# Shaping a minibinder for Pyricularia Protein yippee-like

How can two helices grip a site made largely of loops? On Protein yippee-like from Pyricularia, arginines and exposed backbone lie beside nonpolar side chains, so a binder must cover greasy surface while replacing the water around polar groups.

Target sequence: MGLRYNEYLTGDRILVCKGCKAHMANQNDLVSRNFRGTHGRGHLFRTLVNVRASQPETRDMSTGKHIVRDVFCMGCDAGVGWVYDKAWEESQRYKEGMYILEMELVTCVRS

Starting binder, 65 residues: PPTEQELENFADDFQDGSSDNKKVLIKMALAQGGGKTFKSKLAYLKKNDPELAKVFLETYKKVMQ

Predicted structure:
């Protein structure tokens, strides 16, 4: 089979992995810029493409306990963010199934 | 309370967001700071983009149904 990261997004603004240019997200799936990643700015997206997820783990965050899976670029294995599987605090459950994307690891291109 | 940058980011996110994303952003604002975040975001929009403030309030009504 060919490359596992060759899902191709369409649209005006596409975020791609800086290291290998695999497509990561459509800007239309951006929910909020007001999140943090591990080392800088993290943006909340409804979905990402061309990523694989780690095993779930419980993580104590400033907004309470969550179950998350770290996600990695399928093209170059860079750790590009995480997905929220579960939030214990009711006020945080809106983000279940959504992804944090590490913005320092992507760049925007036109598609 | 939200910083100026967070308010600017919120306004951009809200303007660009789909109807569903706008509802999520309202739910976030209601859940944070015991309502102070909601009031701060509404005040920011009323000052800087009154038309978007109207959309914010309309979206809020839909969320509260």
């Amino acid at each position: 089979m060919g490359l596992r990261y060759n899902e191709y997004l369409t649209g005006d603004r596409i975020l791609v992995c800086k290291g290998c240019k695999a497509h990561m997200a459509n800007q239309n799936d951006l929910v909020s810029r007001n999140f943090r990643g591990t080392h800088g700015r993290g943006h909340l997206f409804r979905t990402l493409v061309n990523v694989r997820a780690s095993q779930p783990e419980t993580r104590d965050m400033s907004t309470g306990k969550h179950i998350v899976r770290d996600v990695f670029c399928m093209g170059c294995d860079a750790g590009v963010g995480w997905v929220y599987d579960k939030a214990w605090e009711e006020s945080q459950r809106y983000k279940e199934g959504m992804y944090i994307l590490e913005m320092e690891l992507v760049t925007c291109v036109r598609s | 309370p939200p910083t100026e940058q967070e308010l600017e980011n919120f306004a951009d996110d809200f303007q660009d967001g789909s109807s569903d994303n706008k509802k999520v952003l309202i739910k976030m604002a209601l859940a944070q700071g015991g309502g102070k975040t909601f009031k701060s975001k509404l005040a920011y929009l009323k000052k800087n983009d009154p038309e978007l403030a109207k959309v914010f309030l309309e979206t809020y009504k839909k969320v509260m149904q």

All structures and binding outcomes here are computational estimates, and none has been measured. Residues belong to the binder unless marked as the target's.

## D to E at position 12, V to W at 24, M to Y at 28

D12 grazes target R33, V24 meets target V31, and M28 lies against target F35 and Y94. What will larger side chains do?

The predicted loss is large, with no reliable pose. The rings may crowd helix 2's contact face.

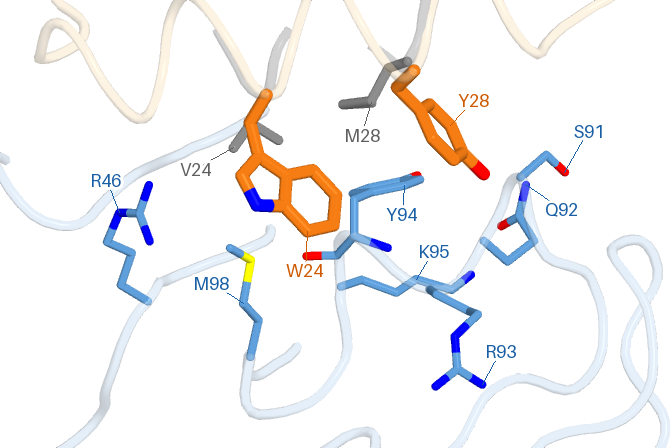
Y28 and W24 overlaid on the earlier pose near target Y94 and M98, with old side chains gray, new ones orange and target residues blue. Each close-up shows one of several predicted models, with close polar atoms joined by dashes; the text goes by what most predictions agree on, which may be fewer bonds.

## D to G at position 13, V to L at 24, M to F at 28

D13 touches target S32 and holds target R33 by a salt bridge and a hydrogen bond to its backbone. What if it changes along with both packing residues?

This step scores far below the start and cannot be placed confidently. Glycine's missing carboxylate is one plausible cause.

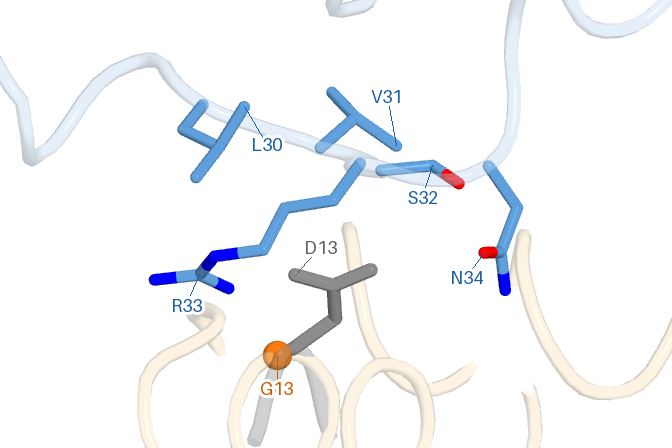
G13 overlaid on the earlier pose near target S32 and R33.

## E to H at position 6, F to R at 10, D to E at 13

E6 contacts target N34, which F10 only brushes, while D13 pairs with target R33. How do these helix 1 swaps fare?

They are expected to reduce affinity sharply, and docking is uncertain. Glutamate keeps the charge but may overreach.

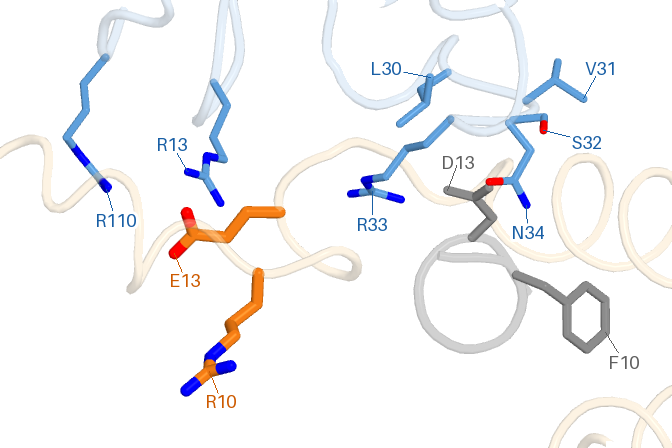
E13 and R10 overlaid on the earlier pose near target R33 and N34.

## E to H at position 6, N to S at 21, M to I at 28

E6 meets target N34, and M28 the target's aromatics. N21 hydrogen-bonds to the target's R46 and L30 backbone. What follows their replacement?

The modelled interaction gets much weaker, with no settled pose. Serine may be too short to bridge asparagine's partners.

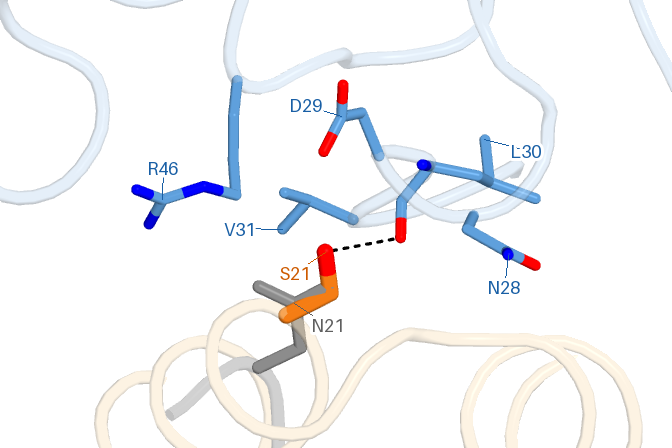
The swap to S21 near target L30 and R46.

## F to G at position 10, D to H at 12, D to N at 13

F10 and D12 skim target N34 and R33 respectively, and D13 grips that arginine. What happens without the ring and both acids?

A large predicted loss leaves no dependable complex. Asparagine cannot form the salt bridge, and glycine may loosen helix 1.

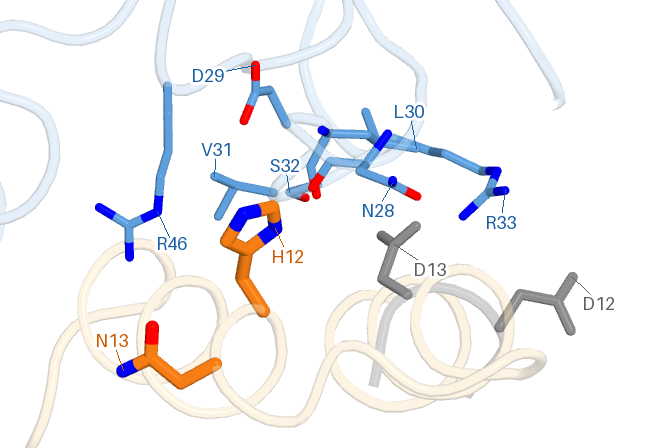
N13 and H12 overlaid on the earlier pose near target R33.

## E to Y at position 6, D to Q at 13, N to M at 21

These positions hydrogen-bond to target N34, R33, and L30 plus R46, respectively. How do larger, neutral residues compare?

They score far below the start, without a trustworthy placement. Polar links from both helices are probably disrupted.

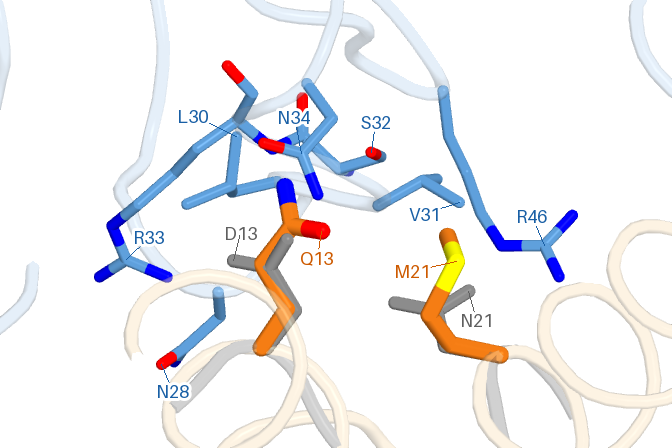
Q13 and M21 overlaid on the earlier pose near target R33 and R46.

## E to M at position 6, E to R at 8, K to V at 36

E6 rests against target N34 and forms a backbone hydrogen bond with it, while E8 and loop residue K36 have no lasting partner. What would you expect?

This step is expected to enhance affinity and becomes the running best. M6 keeps both contacts, and R8 and V36 make no steady ones, so the contacts do not explain the gain.

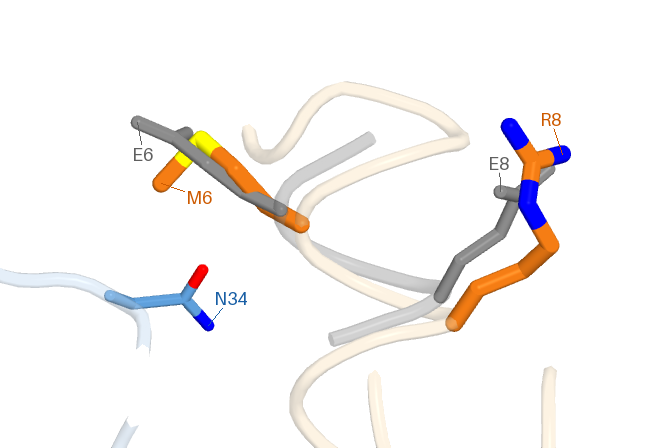
The swaps to M6 and R8, with target N34.

## D to E at position 12, M to A at 28, A to S at 31

In the running best, D12 grazes target R33, M28 covers target S32, F35 and Y94, and A31 meets target S91. Where does the balance fall?

The variant scores below the running best. E12 gains a salt bridge to target R33, D13 gains a hydrogen bond to target S32, and S31 retains its partner. However, A28 reaches only target Y94, and V24 leaves target V31 and M98. Lost packing probably outweighs the polar additions.

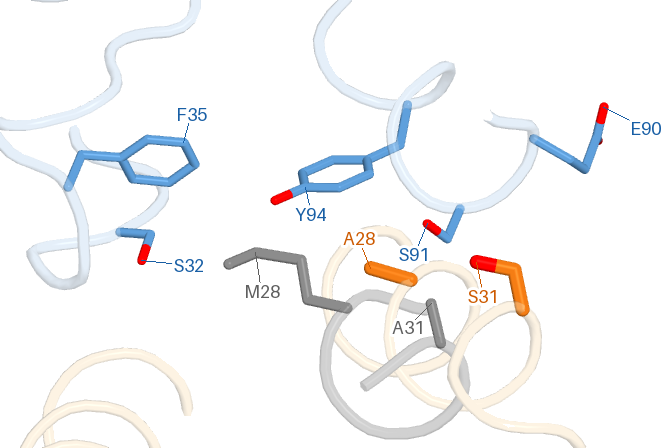
The swaps to A28 and S31 near target S91 and Y94.

## N to W at position 9, D to Q at 12, M to S at 28

N9 lies against target R33 and N34, hydrogen-bonding to the latter. D12 is peripheral, and M28 covers the target's aromatics. What if bulk shifts to helix 1?

The predicted loss is large. W9 packs without the hydrogen bond, Q12 stays marginal, and M6 stops packing against target N34. S28 hydrogen-bonds to target Y94 but gives up target S32 and F35, probably a poor trade.

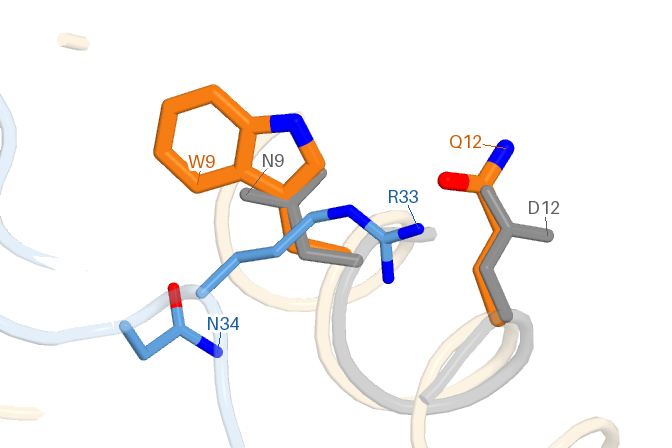
The swaps to W9 and Q12 beside target R33 and N34.

## D to Q at position 13, V to M at 24, A to K at 31

D13 holds target R33, V24 touches target V31 and M98, and A31 meets target S91. What does lengthening all three do?

The modelled interaction gets far weaker and its geometry unclear. Lost charge pairing or crowding could be responsible.

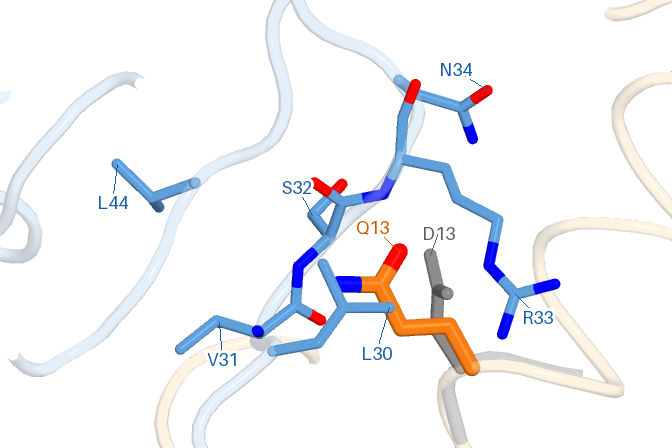
Q13 overlaid on the earlier pose near target R33.

## F to H at position 10, D to Y at 20, V to M at 24

F10 brushes target N34, D20 makes a backbone hydrogen bond with target R46, and V24 sits against target V31 and M98. How does this combination compare?

It scores far below the running best, with no convincing pose. Methionine may not fit valine's space.

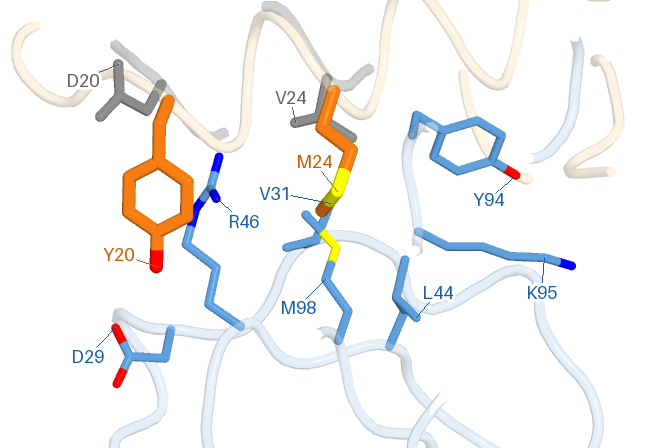
M24 and Y20 overlaid on the earlier pose near target V31 and R46.

## F to H at position 10, N to G at 21, L to M at 25

F10 skims target N34, L25 skims target V31 and S32, and N21 links target L30 and R46. What comes of swapping them?

A steep predicted loss follows, with placement unresolved. Glycine removes the bridging amide and may destabilize helix 2.

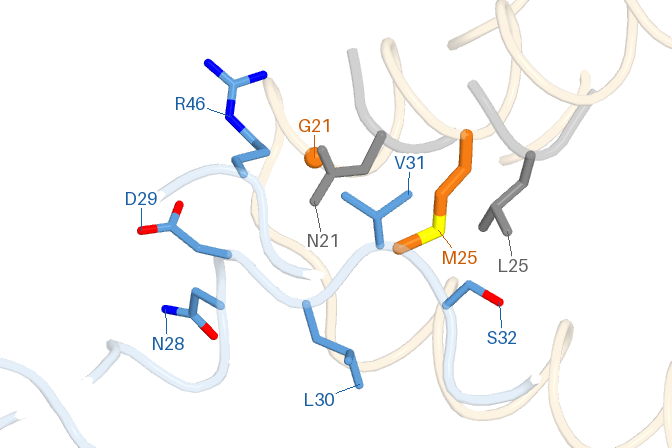
The swaps to G21 and M25 near target L30, V31 and R46.

## D to Q at position 13, D to W at 20, A to H at 31

The old residues contact target R33, R46 and S91, respectively. How will bulkier ones behave?

They are expected to reduce affinity. The binder docks differently, and none of the three makes steady contact, perhaps because the aspartate's hold on target R33 is gone.

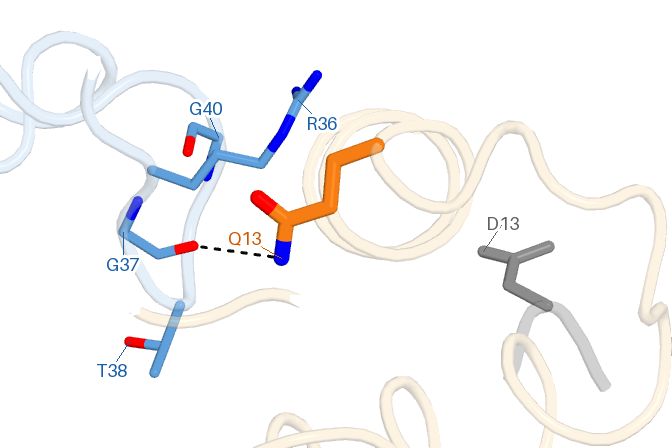
The swap to Q13 near target R36 and T38, with the old binder overlaid on the new pose.

## N to D at position 9, D to E at 12, V to W at 24

N9 hydrogen-bonds to target N34, D12 grazes target R33, and V24 meets target V31 and M98. What do extra charge and bulk bring?

The modelled interaction gets much weaker, with no reliable arrangement. Tryptophan may be oversized here, though its effect is not isolated.

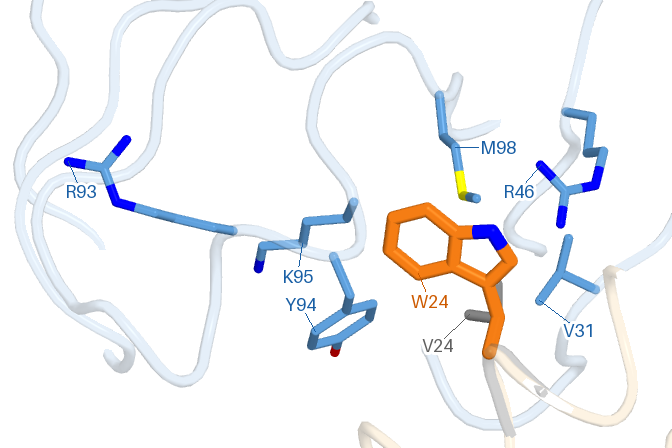
W24 overlaid on the earlier pose near target V31 and M98.

## F to N at position 10, D to Y at 20, L to M at 25

F10 and L25 hardly reach the target, and D20 has a backbone hydrogen bond with target R46. How much do their side chains matter?

The predicted loss is large and the pose uncertain. The old contacts explain little, so these residues may instead support the binder's fold.

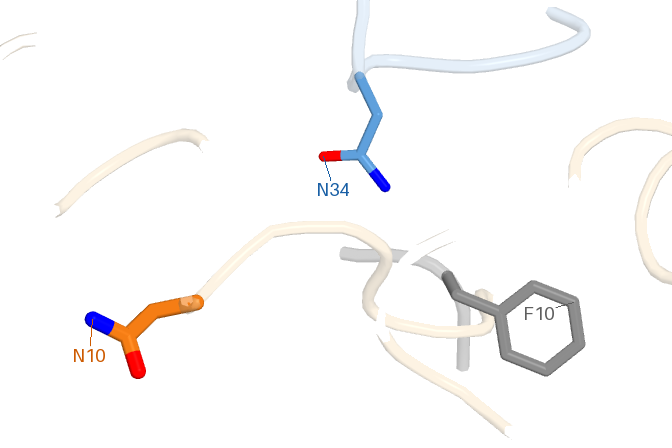
N10 overlaid on the earlier pose near target N34.

## M to S at position 6, D to E at 12, D to K at 13

M6 contacts target N34, while D12 brushes target R33 and D13 pairs with it. What happens when the swaps include a charge reversal?

This step scores far below the running best and yields no credible docking. Lysine probably repels the arginine.

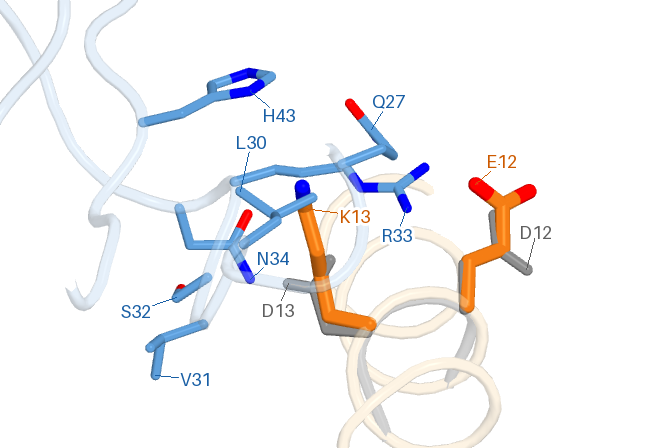
K13 and E12 overlaid on the earlier pose near target R33.

## N to L at position 9, V to E at 24, M to Y at 28

N9 bonds to target N34, while V24 and M28 cover the target's patch around V31 and F35. What if polarity is redistributed?

Affinity is expected to drop sharply, and no clear pose emerges. Leucine lacks the amide, and burying glutamate is probably costly.

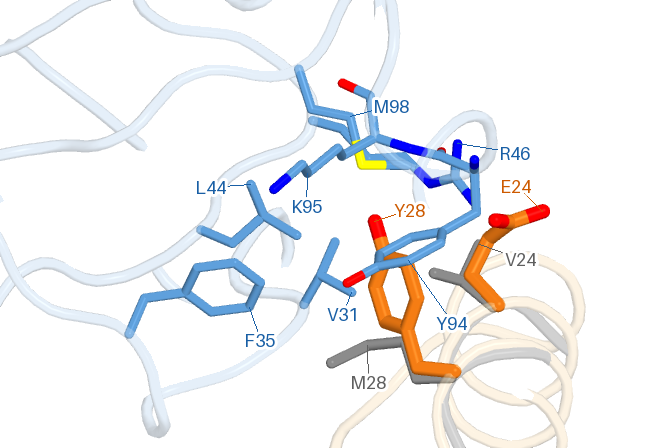
Y28 and E24 overlaid on the earlier pose near target V31, F35 and Y94.

## D to E at position 16, D to E at 20, N to D at 21

D16 pairs with target R33, D20 and N21 bond to target R46, and N21 also contacts target L30 and V31. How do close chemical relatives fare?

They score about level, so the running best stays. E16 forms salt bridges with target R13 and R33, and D21 with target R46. Yet D21 loses target L30 and V31, and E20 loses the backbone bond, so the changes may cancel.

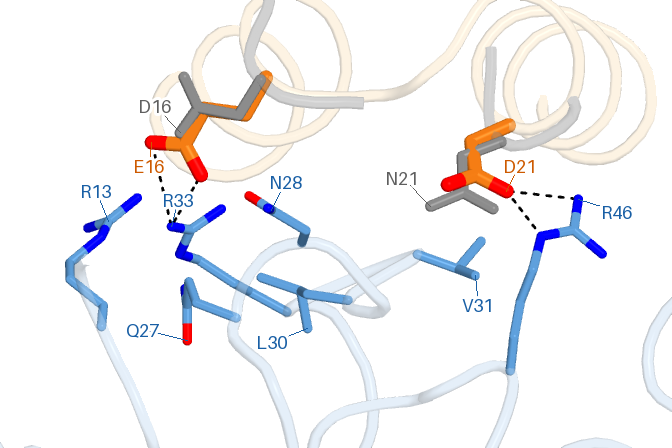
The swaps to D21 and E16 near target R13, R33 and R46.

## L to F at position 7, D to E at 12, Q to G at 32

L7 and loop residue Q32 have no regular target partner, and D12 only grazes target R33. What is your guess?

The modelled interaction gets stronger, and all three swaps are kept. E12 forms a salt bridge with target R33, while F7 and G32 make no steady contact. K27 now rests against target Y94, though D16's salt bridge and M6's packing disappear. Glutamate's reach plausibly helps, but it also appears in losing variants and cannot take sole credit.

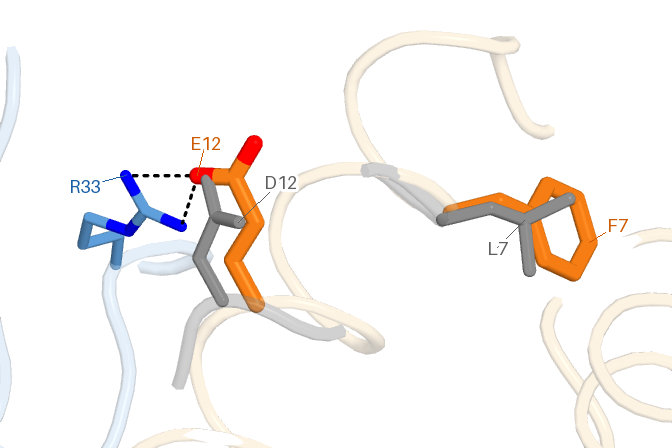
The swaps to E12 and F7, with target R33.

## The design with M6, F7, R8, E12, G32 and V36

The overall best carries these six swaps and scores far above the start, with a confidently predicted interface.

Final sequence: PPTEQMFRNFAEDFQDGSSDNKKVLIKMALAGGGGVTFKSKLAYLKKNDPELAKVFLETYKKVMQ

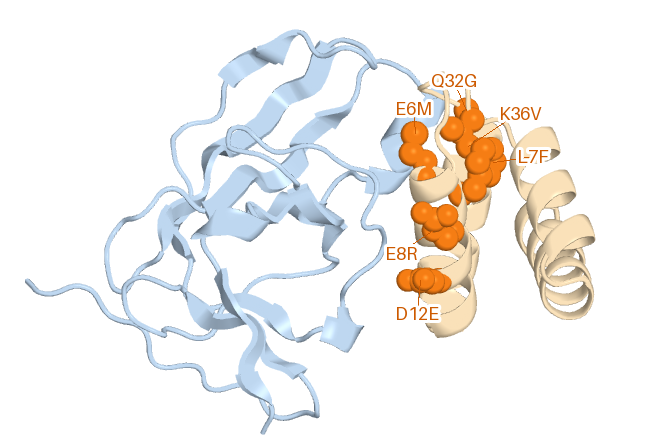
The final complex, with the target pale blue, the binder pale orange and changed side chains as orange spheres.

What does this target want? Because swaps come in groups, the lessons for single positions are inferences. On helix 1, the predictions favor an amide at position 9 for target N34, and acids for target R33: glutamate at 12 and, especially, aspartate at 13. On helix 2, they favor D20 and N21 by target R46, compact V24 against target V31, flexible M28 across target F35 and Y94, and small A31 beside target S91.

They disfavor combinations that replace D13 or F10, enlarge V24, put rings at 20 or 28, shorten M28, or strip position 21 of its polar reach. Both predicted gains keep this core and change its surroundings.